The starting design is an 85-residue minibinder that lays its fourth helix against a protein from Pseudomonadota annotated as "RNA signal recognition particle 4.5S RNA".

Target sequence: MSDVTISETPTTYVDGFVCPVKAENRDAYLKSAQVTATLFKELGALAVVENWGDDVPEGKLTSLPMAVKLEAGEVVVFSWVVWPSKEVRNTAWEKAQADPRMAEMDMPFDGKRLIYGGFQTIFTA

Starting binder sequence: MVIEIPKKLMSFLIEDPEFRELLKSKFEVSDLPDGGLRVRLRSKKEEDKMEETIKEFFEKNGYTESGFELVRVKLKALFKKYRNQ

The two are predicted to dock like this:
Amino acid sequence: MSDVTISETPTTYVDGFVCPVKAENRDAYLKSAQVTATLFKELGALAVVENWGDDVPEGKLTSLPMAVKLEAGEVVVFSWVVWPSKEVRNTAWEKAQADPRMAEMDMPFDGKRLIYGGFQTIFTA
Amino acid sequence: MVIEIPKKLMSFLIEDPEFRELLKSKFEVSDLPDGGLRVRLRSKKEEDKMEETIKEFFEKNGYTESGFELVRVKLKALFKKYRNQ
């Protein structure tokens, strides 16, 4: 009975990213993202998802384009990394600081306008 | 130690003339052929000073804290790379 009453409350933790990328740099972005994804999977990530903006409203009061001050010729990229826990996520970022791939990999996007944060998963379906 | 920052590692920052002048004013810096920078860092204190200098540059220009944190992660990886040589 106690084993079957294990909470269905998720323990996963998510890093979410919104980033402006010049449309011409899509291939360079994908290459960089694949290297980063490989590293994060090695460090315990359950999933890495990279999404290229397609049908993203411009907004008036707020929007994803407004949040990153999107410029002409750029696309919003909305990405996330799913971790099994906050502890795994924090350890992973510490280890990433020592990994040579972080020292060698390009940033084919405007890092000045990158936004991201950590999110505790509160529900999945 | 002497680190070399390839231009492509963080080109949006390395290519910025204001940033280049700031770094040259605070550290022993020379140019790399590719447009990157070579920086001499004599101690952990100078590593910390470099991170703080970049952080202050981001704050002064209204750049995102998230962008700085990613730069910081890459910079620490770079320090580790050259410390282990």

Along that helix, binder Ser66 meets the target strand at Ile115 and Tyr116, Leu70 and Lys74 face a long target loop, and Val73 and Ala77 rest against the target helix around Gln97. Just before the fourth helix, binder Thr64 hydrogen-bonds to the backbone of target Lys112 and Leu114. Binder Lys8, Leu9 and Phe12 add contacts between target Ala103 and Lys112. All structures and binding effects described here are computed, and none is an experimental observation.

The first step is Lys80→Leu, on the binder's fourth helix, where the lysine lies against target Ala98. Predicted binding is about the same, and the starting design stays. Leucine touches the same alanine, which suggests that this contact does not depend on charge.

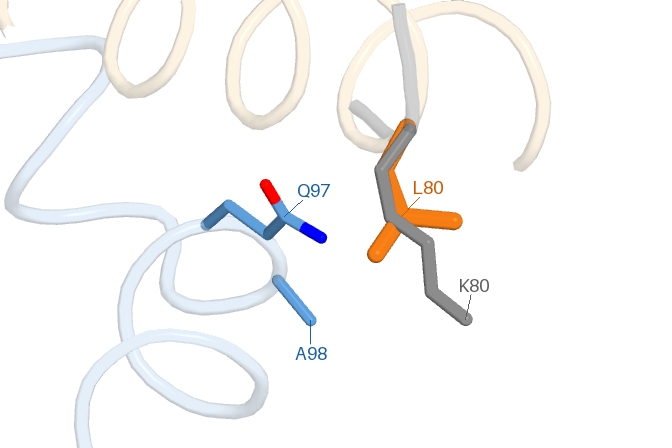
Lys80→Leu beside target Gln97 and Ala98, with the old side chain in gray, the new one in orange and target residues in blue. Each close-up shows one of several predicted models, with close polar atoms joined by dashes; the description keeps to bonds found in a majority of the models.

Phe12→Asn replaces a ring on the binder's first helix that rests on target Met107, Gly111 and Lys112. The result is a poorer predicted binder and is set aside. Asparagine hydrogen-bonds to Lys112, which binder Phe58 now also touches, but the ring's packing is gone and binder Leu9 leaves target Glu104. The polar contact apparently cannot make up for the lost surface.

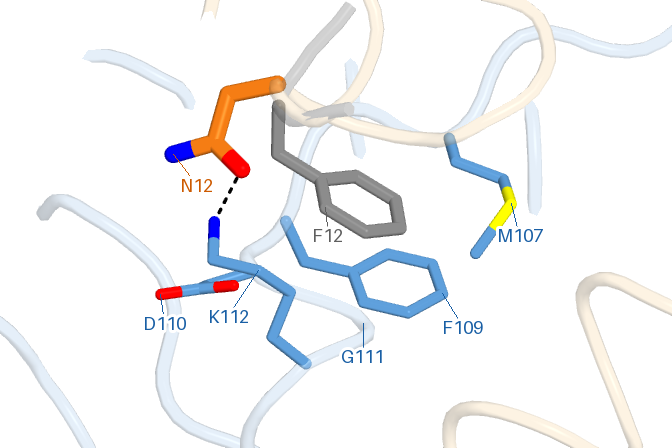
Phe12→Asn at the target loop around Met107, Gly111 and Lys112.

Phe12→Leu puts an aliphatic side chain in place of the same ring against target Met107, Gly111 and Lys112. The calculation strongly disfavors it, so phenylalanine stays. The binder cannot be placed reliably, leaving no new contacts to interpret, but hydrophobicity alone seems insufficient here.

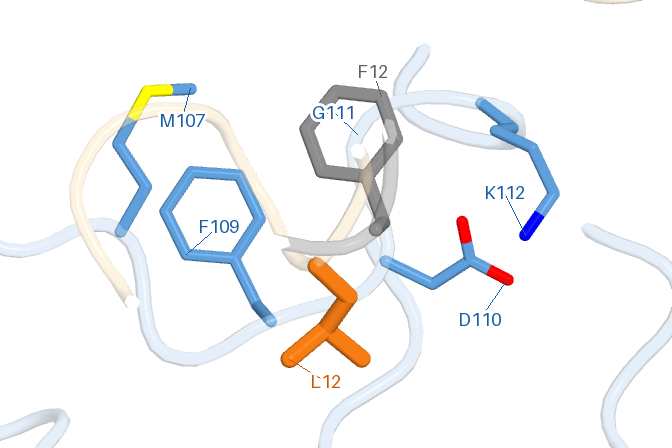
Phe12→Leu with target Met107 and Phe109 through Lys112.

On the fourth helix, Ser66→Trp changes a small residue that touches target Ile115 and Tyr116 and hydrogen-bonds to the Tyr116 backbone. By the model, this variant is less likely to bind, and it is dropped. Its position on the target is uncertain, so loss of the serine's hydrogen bond is only a plausible explanation.

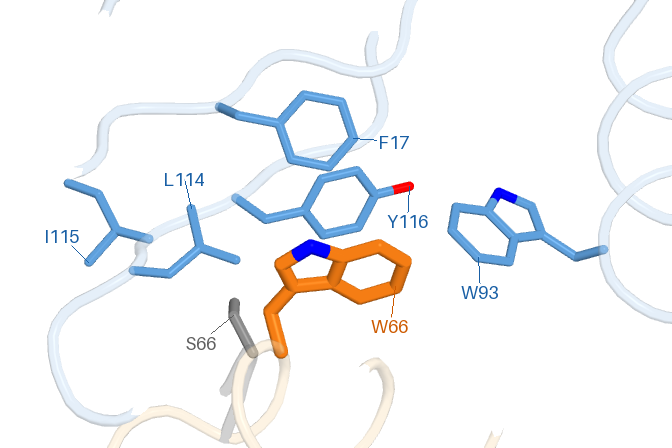
Ser66→Trp among target Phe17, Trp93, Leu114, Ile115 and Tyr116.

Glu69→Lys reverses a charge on the fourth helix, at a residue that only grazes target Tyr116. Predicted binding is stronger, and this becomes the best design so far. Lysine makes equally scant contact with Tyr116, so the contacts do not explain the gain. Longer-range electrostatics or an effect on the binder's own helix could contribute.

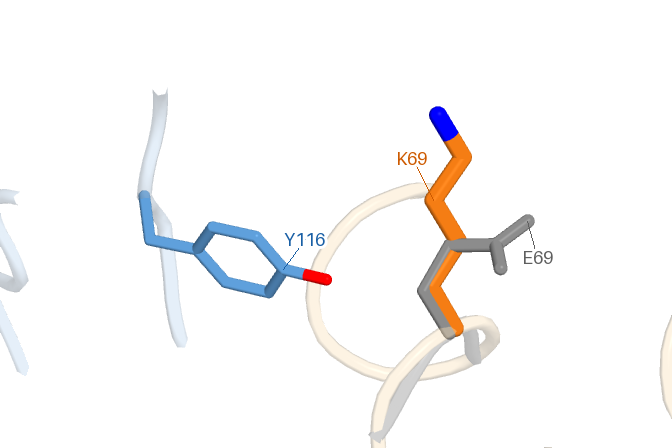
Glu69→Lys near target Tyr116.

With Lys69 carried forward, Lys8→Asn alters a binder loop residue that lies against target Asp106 and, in this design, shares a backbone hydrogen bond with Met107. The two designs are about level by the score, and Lys8 stays. Asparagine keeps both interactions, suggesting that a positive charge beside Asp106 is dispensable.

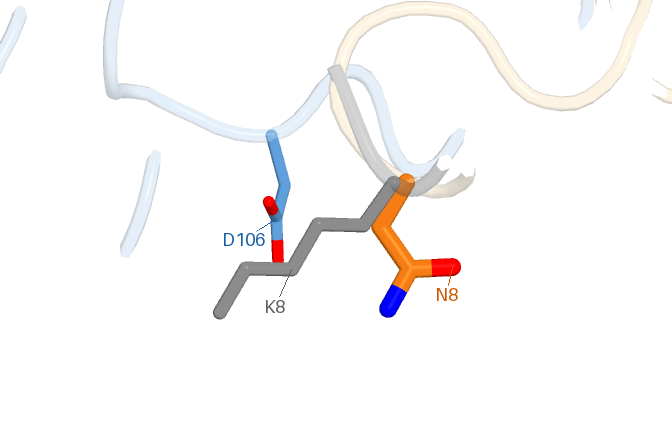
Lys8→Asn beside target Asp106.

Phe12→Ile exchanges the binder ring that covers target Met107, Gly111 and Lys112 for a beta-branched side chain. This is a far poorer predicted binder and is not kept. As with leucine, no dependable bound arrangement emerges. A branched aliphatic group may be unable to reproduce the broad, flat face that phenylalanine offers the loop.

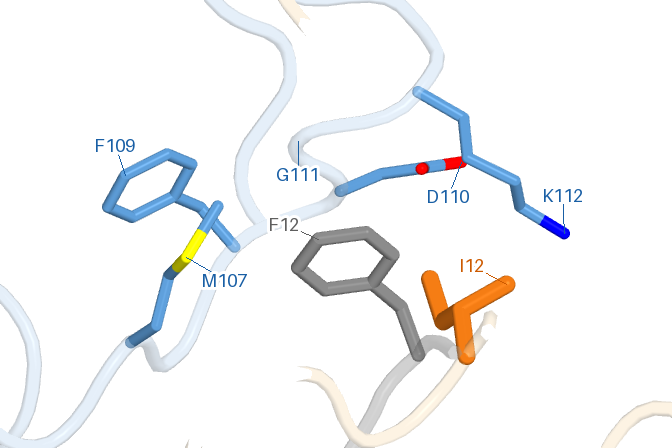
Phe12→Ile at the target loop containing Met107, Gly111 and Lys112.

Ser66→Phe places a ring where the binder's serine touches target Ile115 and bonds to the backbone of Tyr116. Predicted binding is much weaker, and serine is retained. The ring reaches target Phe17, Trp93, Leu114 and Tyr116, and binder Lys69 meets Trp93. However, the bond to Tyr116 disappears, and binder Thr64 loses its Ile115 contact and a hydrogen bond to the Lys112 backbone. The added hydrophobic packing seems worth less than the polar attachments it displaces.

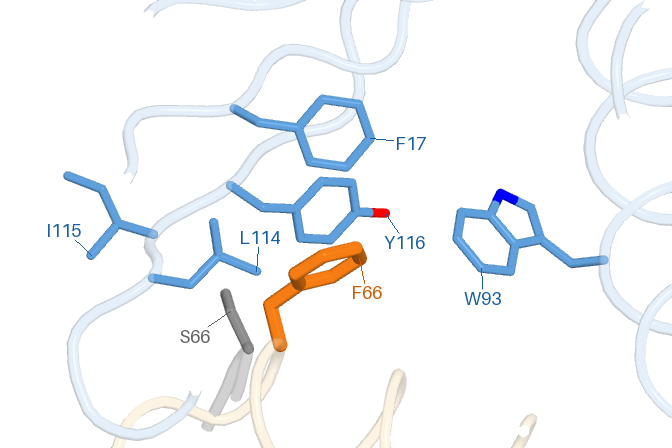
Ser66→Phe with target Phe17, Trp93 and Leu114 through Tyr116.

Lys8→Ile returns to the binder loop position that touches target Asp106 and pairs with the Met107 backbone. The variant is inferior by the score and is discarded. Isoleucine still touches Asp106, but the backbone hydrogen bond is absent. Since asparagine preserves that bond, beta branching may be shifting the loop out of a suitable shape.

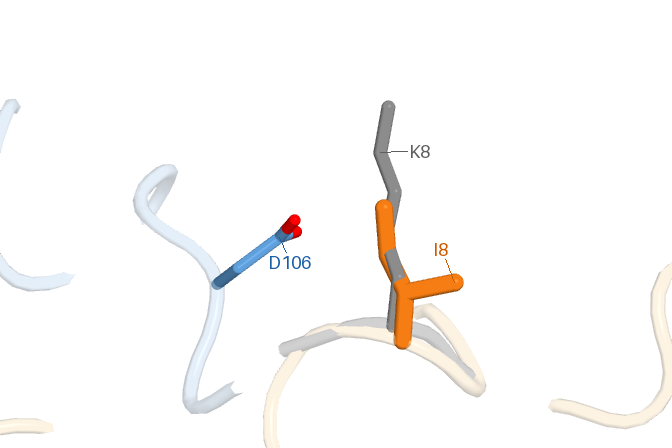
Lys8→Ile next to target Asp106.

Leu78→Ile moves the branch point of a fourth-helix side chain that rests on target Ala103. The calculation favors the mutation, which joins Lys69 in the best design so far. Isoleucine keeps the Ala103 contact, while binder Leu9 gains a contact with target Met105 and a backbone hydrogen bond with Met107. The benefit may therefore be indirect, through the seating of the binder's N-terminal loop.

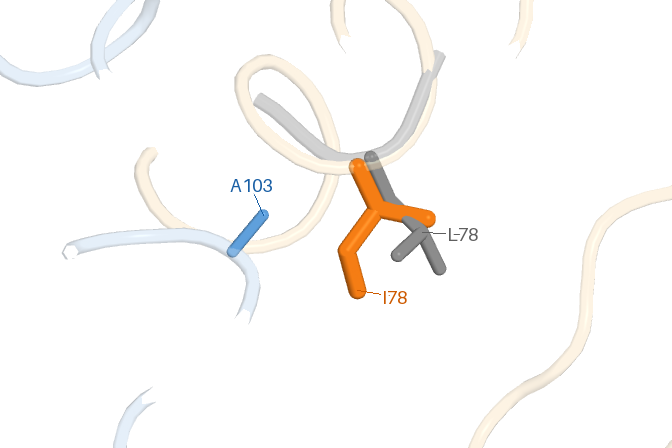
Leu78→Ile beside target Ala103.

Phe12→Asp introduces an acid where the binder's ring now contacts target Met107, Asp110, Gly111 and Lys112. The model rates this design much less likely to bind, and it goes no further. Aspartate hydrogen-bonds to the backbone of Gly111 and Lys112 but sits close to the negative charge of Asp110. Target Met107 also loses its contacts with binder Leu9 and Leu70. Charge repulsion probably compounds the loss of the ring, consistent with the milder penalty for neutral asparagine.

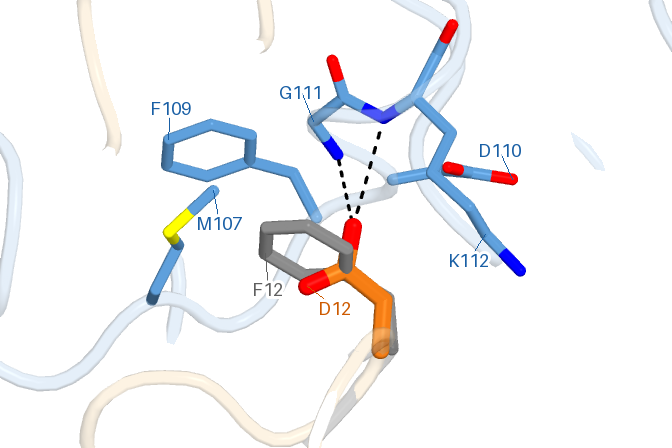
Phe12→Asp near target Met107, Asp110, Gly111 and Lys112.

Ala77→Leu enlarges a fourth-helix residue that sits against target Gln97, Met102 and Ala103 and shares a backbone hydrogen bond with Gln97. By the score it is far inferior, so alanine stays. Leucine adds a contact with Ala98 but loses the hydrogen bond. Binder Val73 also parts from target Trp93, and binder Leu9 from Met105 and Met107. The larger side chain likely props the helix away from a closely fitting surface.

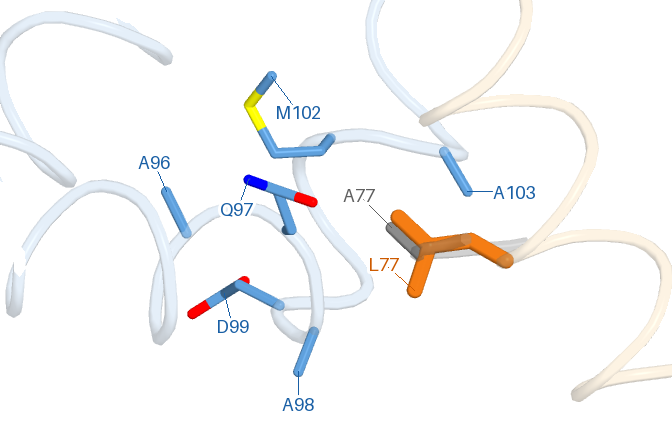
Ala77→Leu among target Gln97, Ala98, Met102 and Ala103.

Ser66→Ile substitutes a branched hydrocarbon for the binder's serine, which contacts target Ile115 and bonds to the Tyr116 backbone. The mutation is heavily disfavored by the calculation and is left behind. Isoleucine touches Leu114 and Tyr116 without that hydrogen bond. Binder Thr64 gains a bond to the target Gly111 backbone but leaves Ile115, and binder Val73 leaves Trp93. This suggests that the helix shifts when the serine is removed.

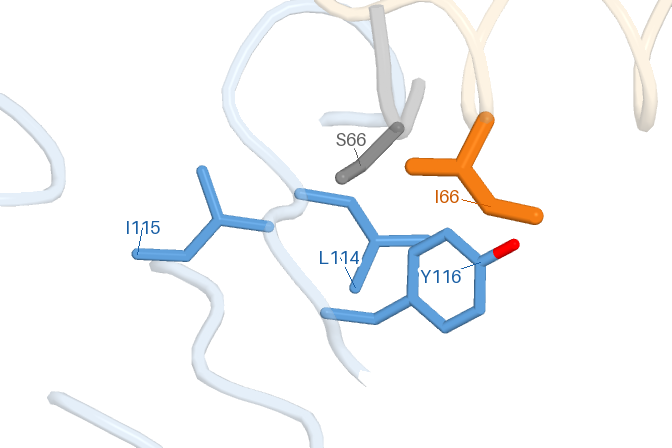
Ser66→Ile beside target Leu114, Ile115 and Tyr116.

Leu9→Gln puts a polar side chain in the binder loop, where leucine touches target Glu104 and Met105 and pairs with the Met107 backbone. The result is a far better predicted binder and becomes the best design so far. Glutamine lies against Glu104 and hydrogen-bonds to its backbone, giving up the other contacts. Elsewhere, target Lys112 gains a bond to the binder Phe12 backbone and a contact with Phe58, while target Leu114 trades binder Leu70 for Ser66. An amide plausibly suits the exposed loop backbone better than leucine does, though the wider adjustments may contribute.

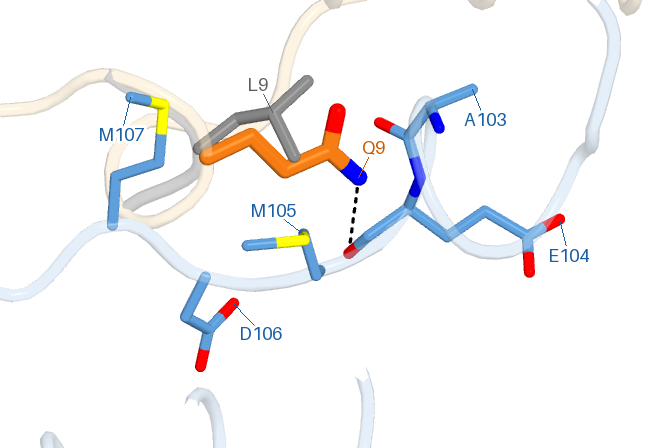
Leu9→Gln along target Ala103 through Met107.

With Gln9 in place, Lys76→Asn shortens a fourth-helix side chain that leans on target Gln97. Predicted binding is essentially unchanged, and the mutation is not adopted. Asparagine keeps the contact and adds a hydrogen bond to Gln97, while binder Lys74 picks up target Ala103. The new bond may do little more than replace bonds to water.

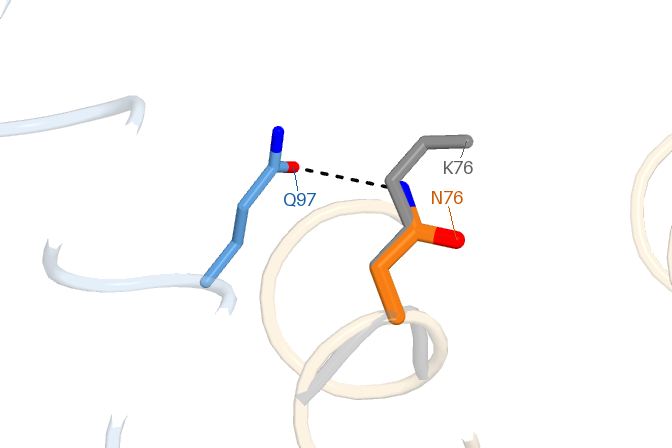
Lys76→Asn next to target Gln97.

Ser66→Arg brings a long, charged side chain to the binder position that now touches target Leu114, Ile115 and Tyr116 and bonds to the Tyr116 backbone. Binding is far less likely by the model, and serine remains. Arginine retains contact and a backbone-mediated hydrogen bond with Tyr116, but binder Thr64 loses its bonds to target Lys112 and its contact with Arg113. Binder Lys69 also ends up near the like charge of target Arg89. Dislodging Thr64 is a likely cost, perhaps with some repulsion.

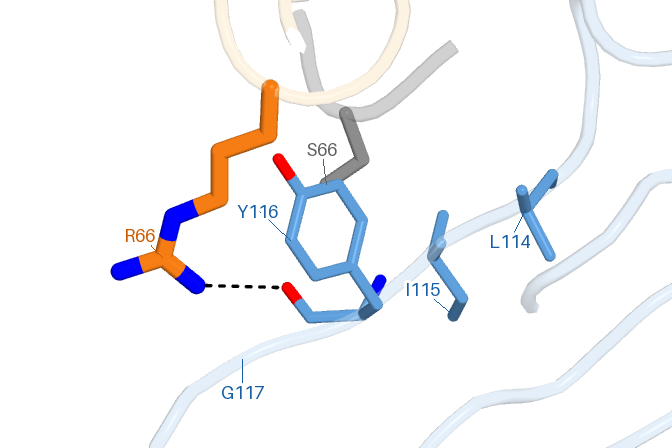
Ser66→Arg along target Leu114 through Gly117.

Ser66→Leu again replaces the serine that lies along target Leu114 to Tyr116 and bonds to the strand's backbone. This makes a much poorer predicted binder, and the best design so far is unchanged. Leucine contacts target Phe17, Leu114 and Tyr116, and binder Gln9 gains a bond to the Ala103 backbone. The serine's hydrogen bond is lost, as are those from binder Thr64 to Lys112, so extra bulk again appears to disturb this polar attachment.

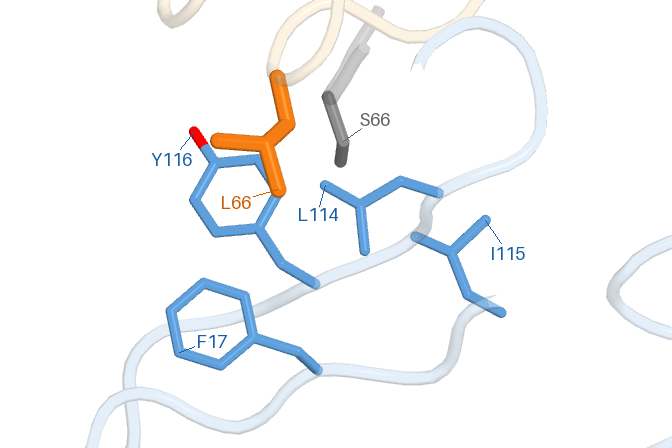
Ser66→Leu with target Phe17, Leu114, Ile115 and Tyr116.

The best design overall is Leu9→Gln/Glu69→Lys/Leu78→Ile. Its predicted binding is far stronger than that of the starting design, and its interface is modelled with confidence.

Final binder sequence: MVIEIPKKQMSFLIEDPEFRELLKSKFEVSDLPDGGLRVRLRSKKEEDKMEETIKEFFEKNGYTESGFKLVRVKLKAIFKKYRNQ

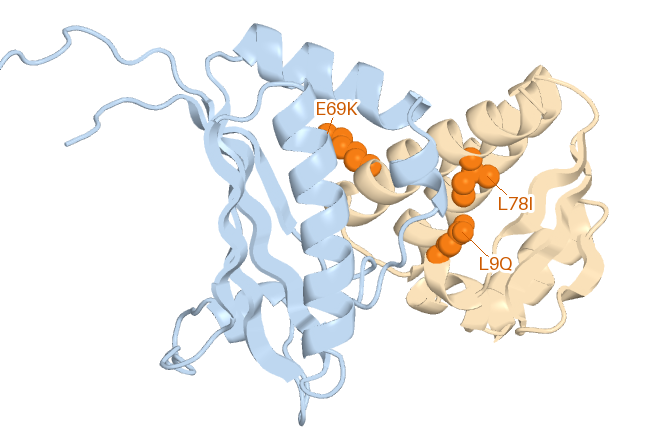
The whole final complex, with the target in pale blue, the binder in pale orange and the side chains of Gln9, Lys69 and Ile78 as orange spheres.

Against this target, the predictions favor a close-fitting helix supported by hydrogen bonds to the target's backbone. In the final model, binder Thr64 bonds to target Lys112 and Leu114, Ser66 to Tyr116, Lys74 to Met102, Ala103 and Met105, and Ala77 to Gln97. Binder Leu70 and Val73 together cover target Trp93, Met102, Met107 and Phe109, and binder Lys81 forms a salt bridge with target Glu104. Of these binder positions, only 66 and 77 are tested by mutation, so the importance of the others is inferred from the structure.

The preferred binder side chains are phenylalanine at 12 against the target loop, serine at 66 against the strand, alanine at 77 where the fit is tight, and glutamine at 9 to reach the Glu104 backbone. Isoleucine at 78 and lysine at 69 are also favored, for less evident reasons. Positions 8 and 76 tolerate asparagine, and 80 tolerates leucine. The predictions argue against larger residues at 66 or 77, isoleucine at 8, and aliphatic or small polar replacements at 12, including an acid beside target Asp110. They do not reward extra hydrophobic contact that comes at the expense of backbone hydrogen bonds along the fourth helix and the loop leading into it.